A single glutamate gives this site much of its character. It sits on a helix of a PadR family transcriptional regulator from Streptomyces, amid a surface otherwise rich in alanine and leucine, so a binder here must satisfy one negative charge while covering a mostly nonpolar patch. PadR proteins are DNA-binding regulators of gene expression.

Target: MKTSLSLLRVLAALLEKPDDLAYGYDLMKATGLRSGSLYPILARLTAEGWVTRETEESRPSEGPARRYYRLTAHGAAEARRELASAATGLTFGHRPHLGVSGA

The binder is a nanobody, a single antibody domain that usually grips its target with three loops, CDR1, CDR2 and CDR3. Residues in both chains are numbered sequentially from the first one shown.

Starting binder: EVQLVESGGGLVQPGGSLRLSCAASGFIFQLFYMAWFRQAPGKEREFVAESGLFSGPTYGASVVGRFTMSRDDSKNTVYLQMNSLRAEDTAVYYCAAKLVTNRGGPYSYWGQGTLVTVSS

A model of the two together, with the target as the first chain:
């Protein structure tokens, strides 16, 4: 998956509470991303199997069902790897691979 | 080069307030937990506050209700608003940072500290 600061911000927000549900509005607040940037990232994470997208539809009288996202075990492992590679800014804005040890 | 630079320390009377700042550079700020610690002369370093990325801050028992930590990602800066200060709050205050993936582990980066003295 192509690495960007926006992607890294989304992964960090998800990893802060990896067992919790993540709603789109909360992710926009945490990352500072607008919906036009956030939801394509979430769609790619879903397609790559890093998150599941689920719908909260148990109570119709409360208006439209809310969508939420949850890291998979695979997604959590991949997100940790991506963030560790990017931690010092060496991979900002492009592929997370380093030519030096000690990252 | 990773740098954490604290400022805002000084002399204040009991019951007073101070606001500390910590400016960060050399890393992708949005990927790090940030924290405040303090160390009084002759004592061990004490946890004060930790800020998350998604959830609100947590506080040490000795400061809860009096101190408020905040984070401004656009300025790469964290703040510690200290209210109702007491003599026991006298210490060097340190800013610290760790990568979000090191959630339960030790802080990797530390500032040089800023002195807060609470005295009549």
């Amino acid at each position: 998956m192509k690495t960007s600061l926006s992607l890294l911000r989304v992964l960090a927000a998800l990893l802060e509470k990896p067992d919790d549900l993540a709603y789109g509005y909360d992710l926009m607040k945490a990352t500072g991303l607008r919906s036009g940037s956030l939801y394509p990232i979430l769609a790619r994470l879903t397609a790559e199997g890093w998150v599941t997208r689920e719908t909260e539809e148990s109570r119709p009288s409360e208006g439209p069902a809310r969508r939420y996202y949850r890291l998979t075990a695979h997604g959590a492992a991949e997100a940790r790897r991506e963030l560790a590679s990017a931690a010092t800014g060496l991979t900002f804005g492009h592929r997370p691979h380093l030519g030096v040890s000690g990252a | 080069e990773v740098q954490l630079v604290e400022s805002g320390g000084g002399l204040v009377q009991p019951g007073g307030s101070l606001r500390l700042s910590c400016a960060a550079s050399g890393f992708i700020f949005q990927l790090f937990y940030m924290a405040w610690f303090r160390q009084a002369p002759g004592k061990e370093r004490e946890f004060v506050a930790e800020s998350g990325l998604f959830s609100g801050p947590t506080y040490g028992a000795s400061v809860v209700g009096r101190f408020t930590m905040s984070r401004d990602d656009s300025k790469n800066t964290v703040y510690l608003q200290m209210n109702s200060l007491r003599a026991e709050d006298t210490a060097v205050y340190y800013c610290a940072a760790k990568l979000v993936t090191n959630r339960g582990g030790p802080y990797s980066y530390w500032g040089q500290g800023t002195l807060v003295t609470v005295s009549s």

The glutamate is the target's E16. In the starting model, the binder's L53, F54 and S55, all in CDR2, make backbone hydrogen bonds to it, and R103 in CDR3 hydrogen-bonds to its backbone. Around this centre, CDR1 places L31 on the target's L8 and L83, F32 on A87 and Q30 on R9, while CDR3 places V100 on A12 and T101 on R80 and L83. The structures and the binding outcomes alike are computed, the latter inferred from predicted interfaces, and no experiment has tested them. Whether any of these designs binds is unknown.

Each step below is compared with the running best, which changes only when a step ranks better.

### Step 1: F27S, L31Y and F54W

Together, the edits F27S, L31Y (both CDR1) and F54W (CDR2) rank worse than the starting design, which stays the running best. Before the change, L31 covers the target's L8 and L83, and F54 lies against E16, D26 and A30; F27 has no steady contact. Afterwards the model settles on no reliable placement for any of the three new side chains. Tryptophan's greater bulk may suit the site around A30 poorly, but the three edits cannot be separated.

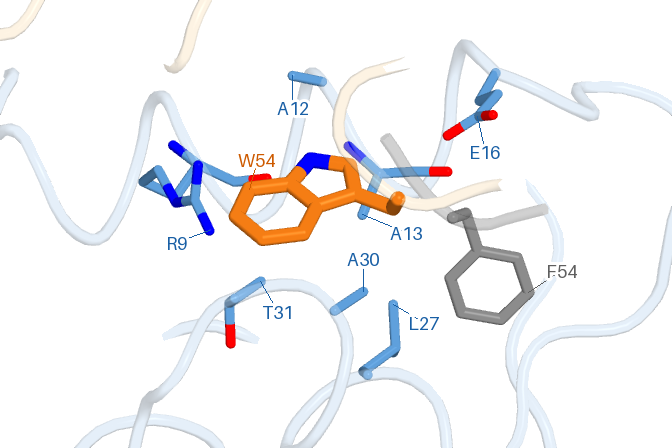
F54W in the binder, with the old side chain gray, the new one orange, and target residues including E16, L27 and A30 blue. Throughout, dashed lines are the polar contacts of just the one model drawn; the text goes by what most predictions agree on, which may be fewer bonds.

### Step 2: F54Y and V100L

With F54Y in CDR2 and V100L in CDR3, predicted affinity decreases, and neither edit is kept. The residues replaced are F54, on the target's E16, D26 and A30, and V100, on A12. Neither replacement is placed with confidence. Tyrosine adds a polar hydroxyl to a partly nonpolar contact, which is a possible reason, though V100L may be responsible instead.

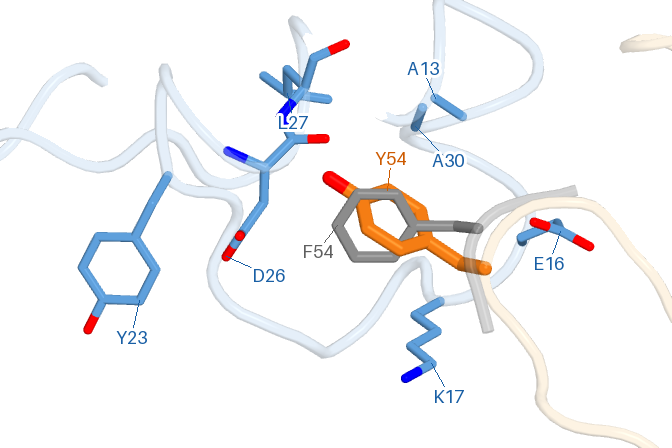
F54Y in the binder, near target residues E16, D26, L27 and A30.

### Step 3: G26D and L53T

The pair G26D (CDR1) and L53T (CDR2) leaves the ranking about the same, so the running best does not change. G26 has no steady contact to lose. L53 packs against the target's A12 and hydrogen-bonds through its backbone to E16; the model gives no dependable position for T53 or D26. The contacts therefore do not explain why the result is so even.

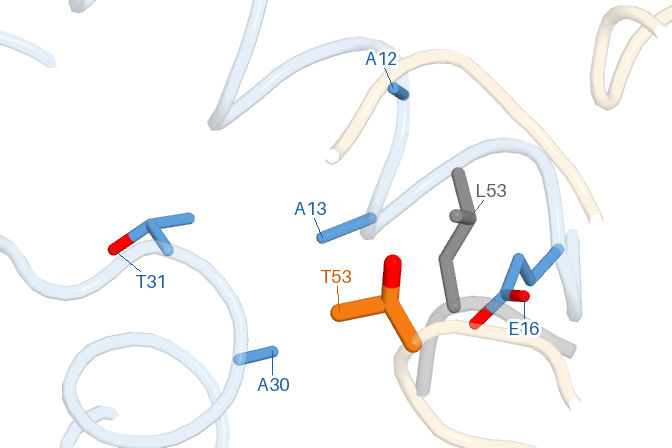
L53T in the binder, near target residues A12, A13, E16 and A30.

### Step 4: F32Y and F54M

F32Y in CDR1 and F54M in CDR2 are predicted to bind better as a pair, and both carry forward. M54 keeps the backbone hydrogen bond to the target's E16 and the contacts with E16, D26 and A30, and adds A13 and L27. Y32, by contrast, touches A87 only lightly where F32 packed against it. The likelier source of the gain is methionine's nonpolar, non-aromatic side chain, which meets more of the surface, but the pair is not tested apart.

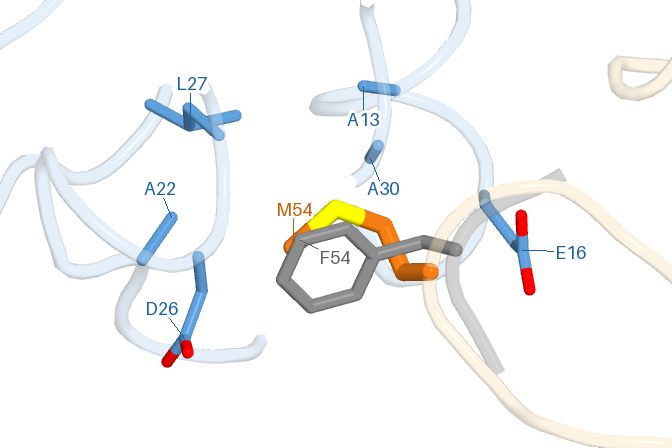
F54M in the binder, near target residues A13, E16, D26, L27 and A30.

### Step 5: L31Y, Y32D and Y33G

This step makes three neighbouring CDR1 edits, L31Y, Y32D and Y33G, and ranks far worse; none is kept. In the running best, L31 packs on the target's L8, Y32 lightly meets A87 and Y33 rests on E16. All three new residues lack a trustworthy placement. Glycine has no side chain to replace tyrosine's contact with E16, which may contribute, but the blame cannot be divided among the three.

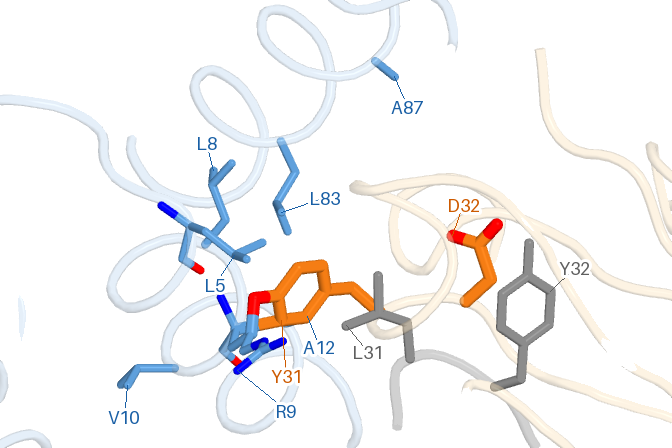
L31Y and Y32D in the binder, near target residues L8, R9, L83 and A87.

### Step 6: T101K

T101K, a lone edit in CDR3, is predicted to bind far worse, and T101 stays. That threonine packs on the target's L15 and R80, whereas the position of K101 is unresolved. Lysine probably suffers from bringing a positive charge towards R80, which is also positive, and towards nonpolar L15. Because nothing else changes, the large predicted loss belongs to this edit.

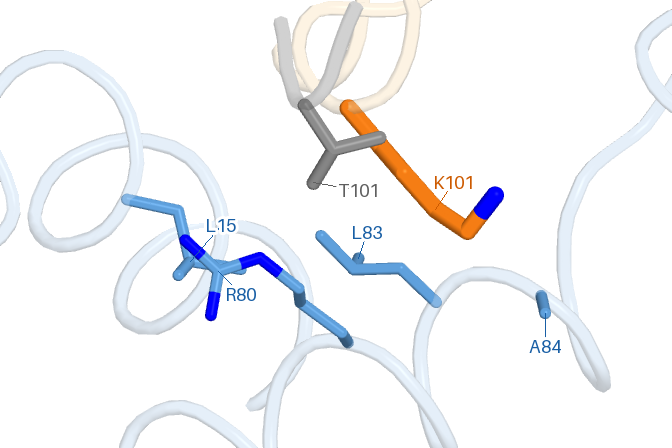
T101K in the binder, near target residues L15, R80, L83 and A84.

### Step 7: L31R

The single edit L31R, in CDR1, causes a large decrease in predicted affinity and is dropped. L31 packs on the target's L8, one nonpolar side chain against another. R31 has no confidently modelled position. A charged side chain is an unlikely match for leucine, and that mismatch may underlie the loss.

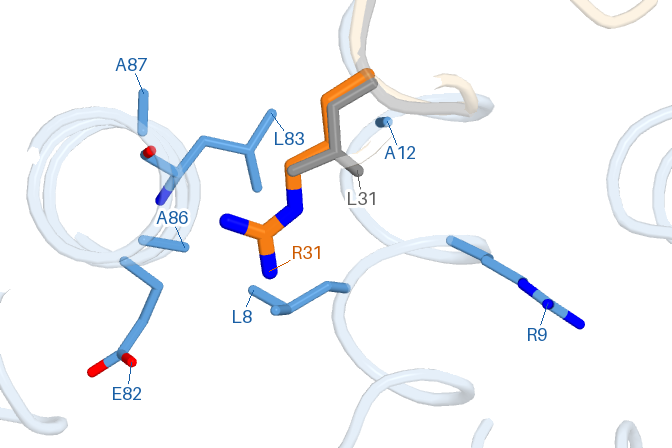
L31R in the binder, near target residues L8, R9, L83 and A87.

### Step 8: Y32F and L53K

Y32F in CDR1, combined with L53K in CDR2, ranks worse, leaving the running best as it was. F32 shifts its light contact from the target's A87 to T91. K53 keeps the backbone hydrogen bond to E16 but exchanges packing on A12 for packing on A30. Y33 gains a hydrogen bond to the backbone of E16, while T101 loses L15. Lysine's charge may fit poorly beside alanines, though Y32F could also matter.

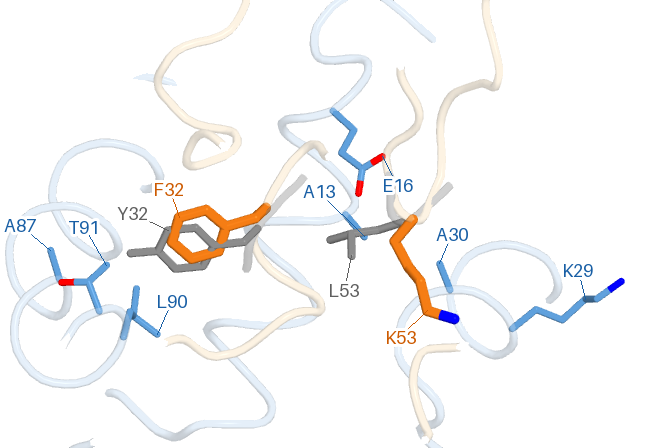
L53K and Y32F in the binder, near target residues E16, A30, A87 and T91.

### Step 9: Y33L and R103L

Y33L in CDR1 and R103L in CDR3 together rank far better, and both join the running best. L33 packs on the target's E16, as Y33 did. L103 also packs there, but R103's hydrogen bond to the E16 backbone is gone, as is the backbone hydrogen bond from S55. V100 now reaches E16 too. On contacts alone, the exchange looks too even to explain so large a gain, and the two edits are not separated.

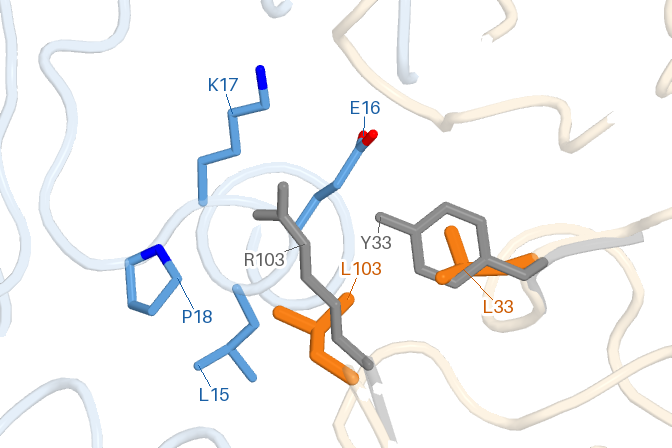
Y33L and R103L in the binder, near target residues L15, E16 and K17.

### Step 10: F27E and M54R

F27E (CDR1) and M54R (CDR2), made together, are predicted to bind worse, and neither is retained. E27 brushes the target's L5 and L90, where F27 had no steady contact. R54 hydrogen-bonds to the backbone of A13 and L21 and packs on A13, K17 and A22, yet it gives up D26, L27 and A30. The new hydrogen bonds may not repay the lost nonpolar contact, although F27E might share the cost.

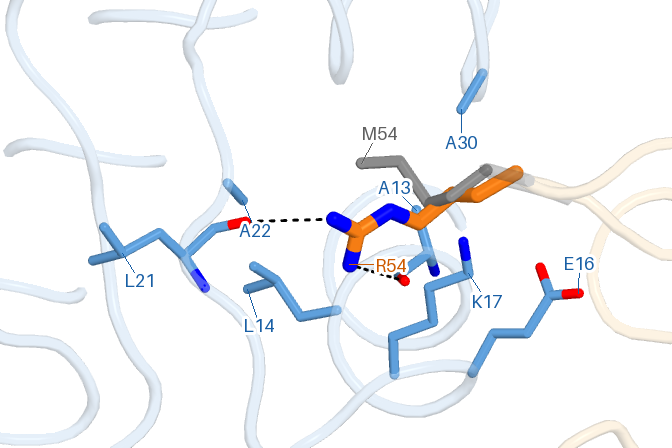
M54R in the binder, near target residues A13, E16, K17, L21 and A22.

### Step 11: L103K

Changing one CDR3 residue, L103K, gives a better ranking, and K103 enters the running best. L103 packs on the target's E16; K103 touches E16 and K17 only lightly, and T101 loses its contact with L83. The contacts thus look thinner, not richer. Lysine's positive charge near negative E16 is a plausible reason for the predicted gain.

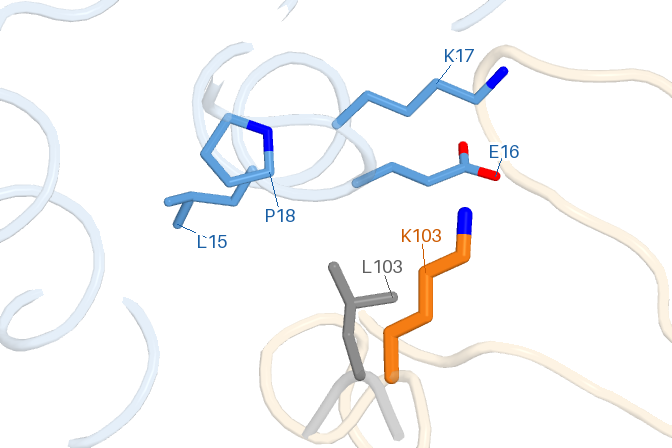
L103K in the binder, near target residues L15, E16 and K17.

### Step 12: K103F and Y109W

K103F and Y109W, both in CDR3, rank worse together, so K103 and Y109 remain. F103 still grazes the target's E16 but no longer K17, and residue 109 has no steady contact before or after. Phenylalanine removes the positive charge near E16, which may account for the loss.

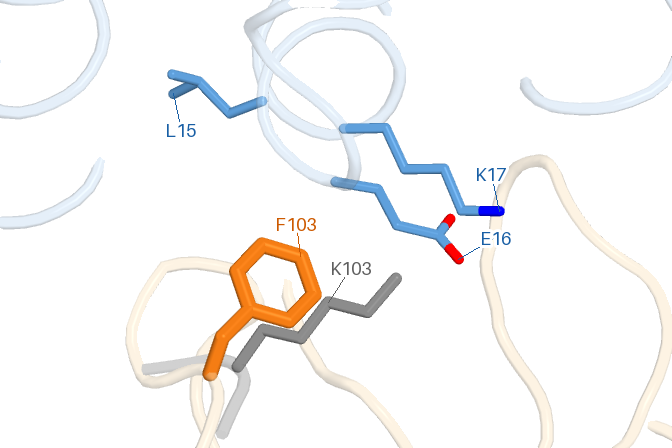
K103F in the binder, near target residues L15, E16 and K17.

### Step 13: M54F and K103R

M54F in CDR2 and K103R in CDR3 produce a far worse ranking, and both are rejected. F54 keeps its backbone hydrogen bond to the target's E16 and packs on E16, D26 and A30, but loses A13 and L27. R103 hydrogen-bonds to the E16 backbone, a contact K103 lacks. The narrower nonpolar contact of F54 is one possible cause; the share due to arginine is unknown.

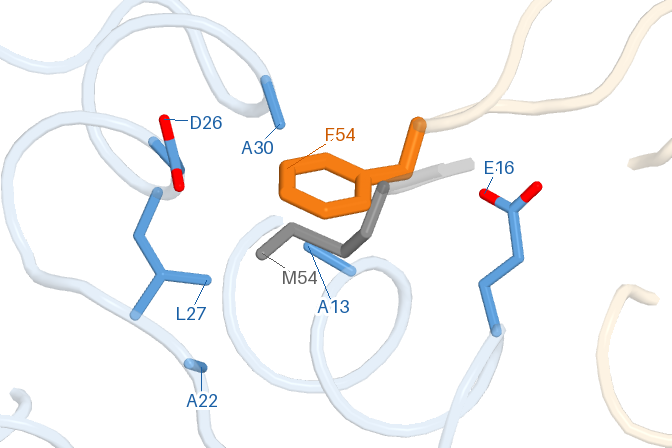
M54F in the binder, near target residues A13, E16, D26, L27 and A30.

### Step 14: L53I and T101A

For L53I in CDR2 with T101A in CDR3, predicted affinity decreases, and the running best holds. I53 repeats every contact of L53: packing on the target's A12 and A13, and a backbone hydrogen bond to E16. A101 loses L15 but meets R80 and L83, with a backbone hydrogen bond to R80. Alanine's small side chain may fill this spot less well, but the contacts do not settle which edit costs more.

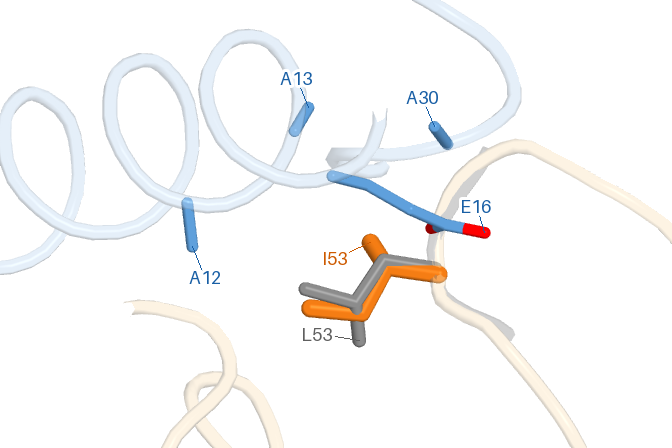
L53I in the binder, near target residues A12, A13, E16 and A30.

### Step 15: P57V, K98L and T101I

P57V (CDR2), K98L and T101I (both CDR3) together rank better, and all three carry forward. Residues 57 and 98 have no steady target contact before or after. T101 packs only on the target's L15, while I101 packs on L15, R80, L83 and A84 and adds a backbone hydrogen bond to R80. Isoleucine's larger nonpolar side chain probably helps, though the other two edits could act indirectly.

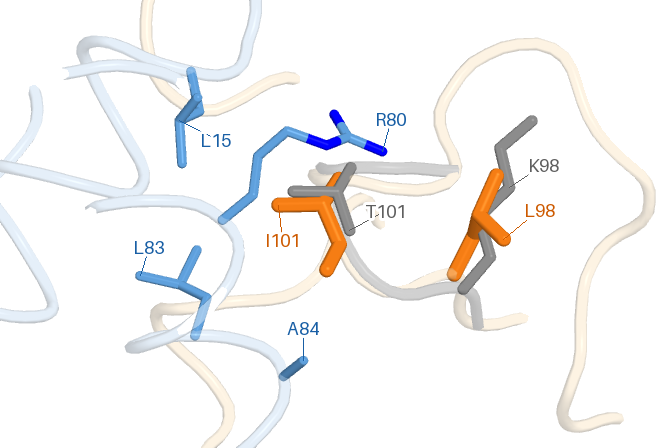
T101I and K98L in the binder, near target residues L15, R80, L83 and A84.

### Step 16: Q30E

Q30E, alone in CDR1, makes no real difference to the ranking, and Q30 is retained. Both side chains pack on the target's R9. Glutamate's negative charge might be expected to favour positive R9, but the model shows no salt bridge between them, consistent with the level result.

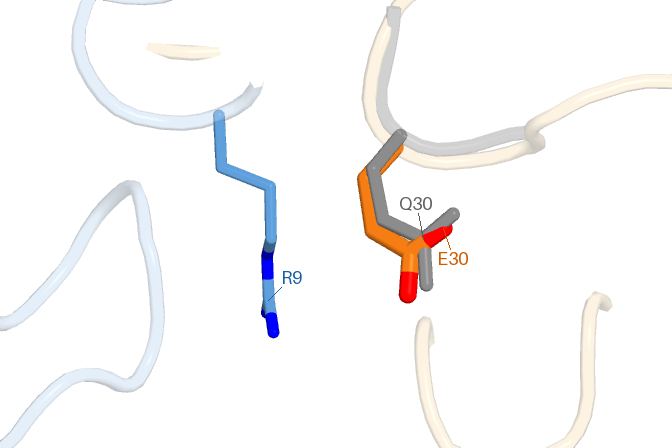
Q30E in the binder, beside target residue R9.

### The overall best and what the site wants

The overall best is the design reached at step 15. It ranks far better than the start and carries F32Y, Y33L, F54M, P57V, K98L, T101I and R103K.

Final binder: EVQLVESGGGLVQPGGSLRLSCAASGFIFQLYLMAWFRQAPGKEREFVAESGLMSGVTYGASVVGRFTMSRDDSKNTVYLQMNSLRAEDTAVYYCAALLVINKGGPYSYWGQGTLVTVSS

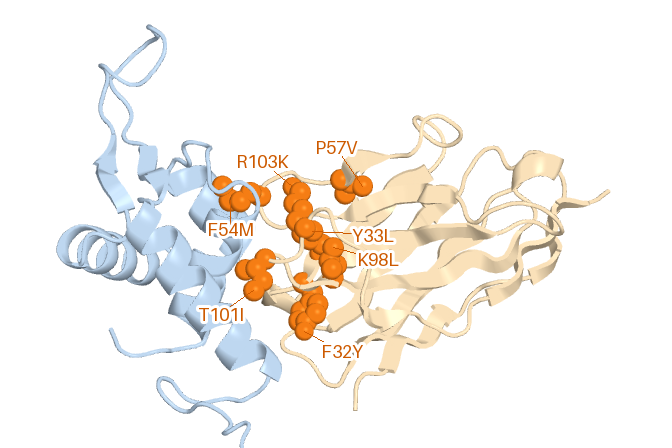
The whole final complex, target pale blue and binder pale orange, with side chains that differ from the start as orange spheres.

The predictions favor a binder that surrounds E16 and covers the nonpolar surface beside it. In the final model, L53, M54 and S55 supply backbone hydrogen bonds to E16, and K103 forms a salt bridge with it. At 103, lysine beats leucine in a direct comparison; phenylalanine and arginine rank worse only in company with other edits. Since arginine is also positive, charge alone may not be enough.

Position 54 favors methionine, which lies on A13, L27 and A30 as well as D26. Tryptophan, tyrosine, arginine and phenylalanine all appear in sets that rank worse, never alone. Position 101 favors a nonpolar side chain large enough to reach L15, L83 and A84: isoleucine arrives in a better set, alanine in a worse one, and lysine by itself is clearly unfavorable.

In CDR1, leucine at 31 should face L8; arginine there is costly on its own, and tyrosine appears only in losing sets. Leucine at 33 comes with a large predicted gain, shared with R103L. Position 30 accepts glutamine or glutamate beside R9. Leucine at 53 remains the safe choice, as lysine and isoleucine come in worse sets and threonine in a neutral one.

What to avoid, then, is positive charge at 31 or 101, and the assumption that more hydrogen bonds mean better predicted binding: M54R and K103R both add them within sets that rank worse.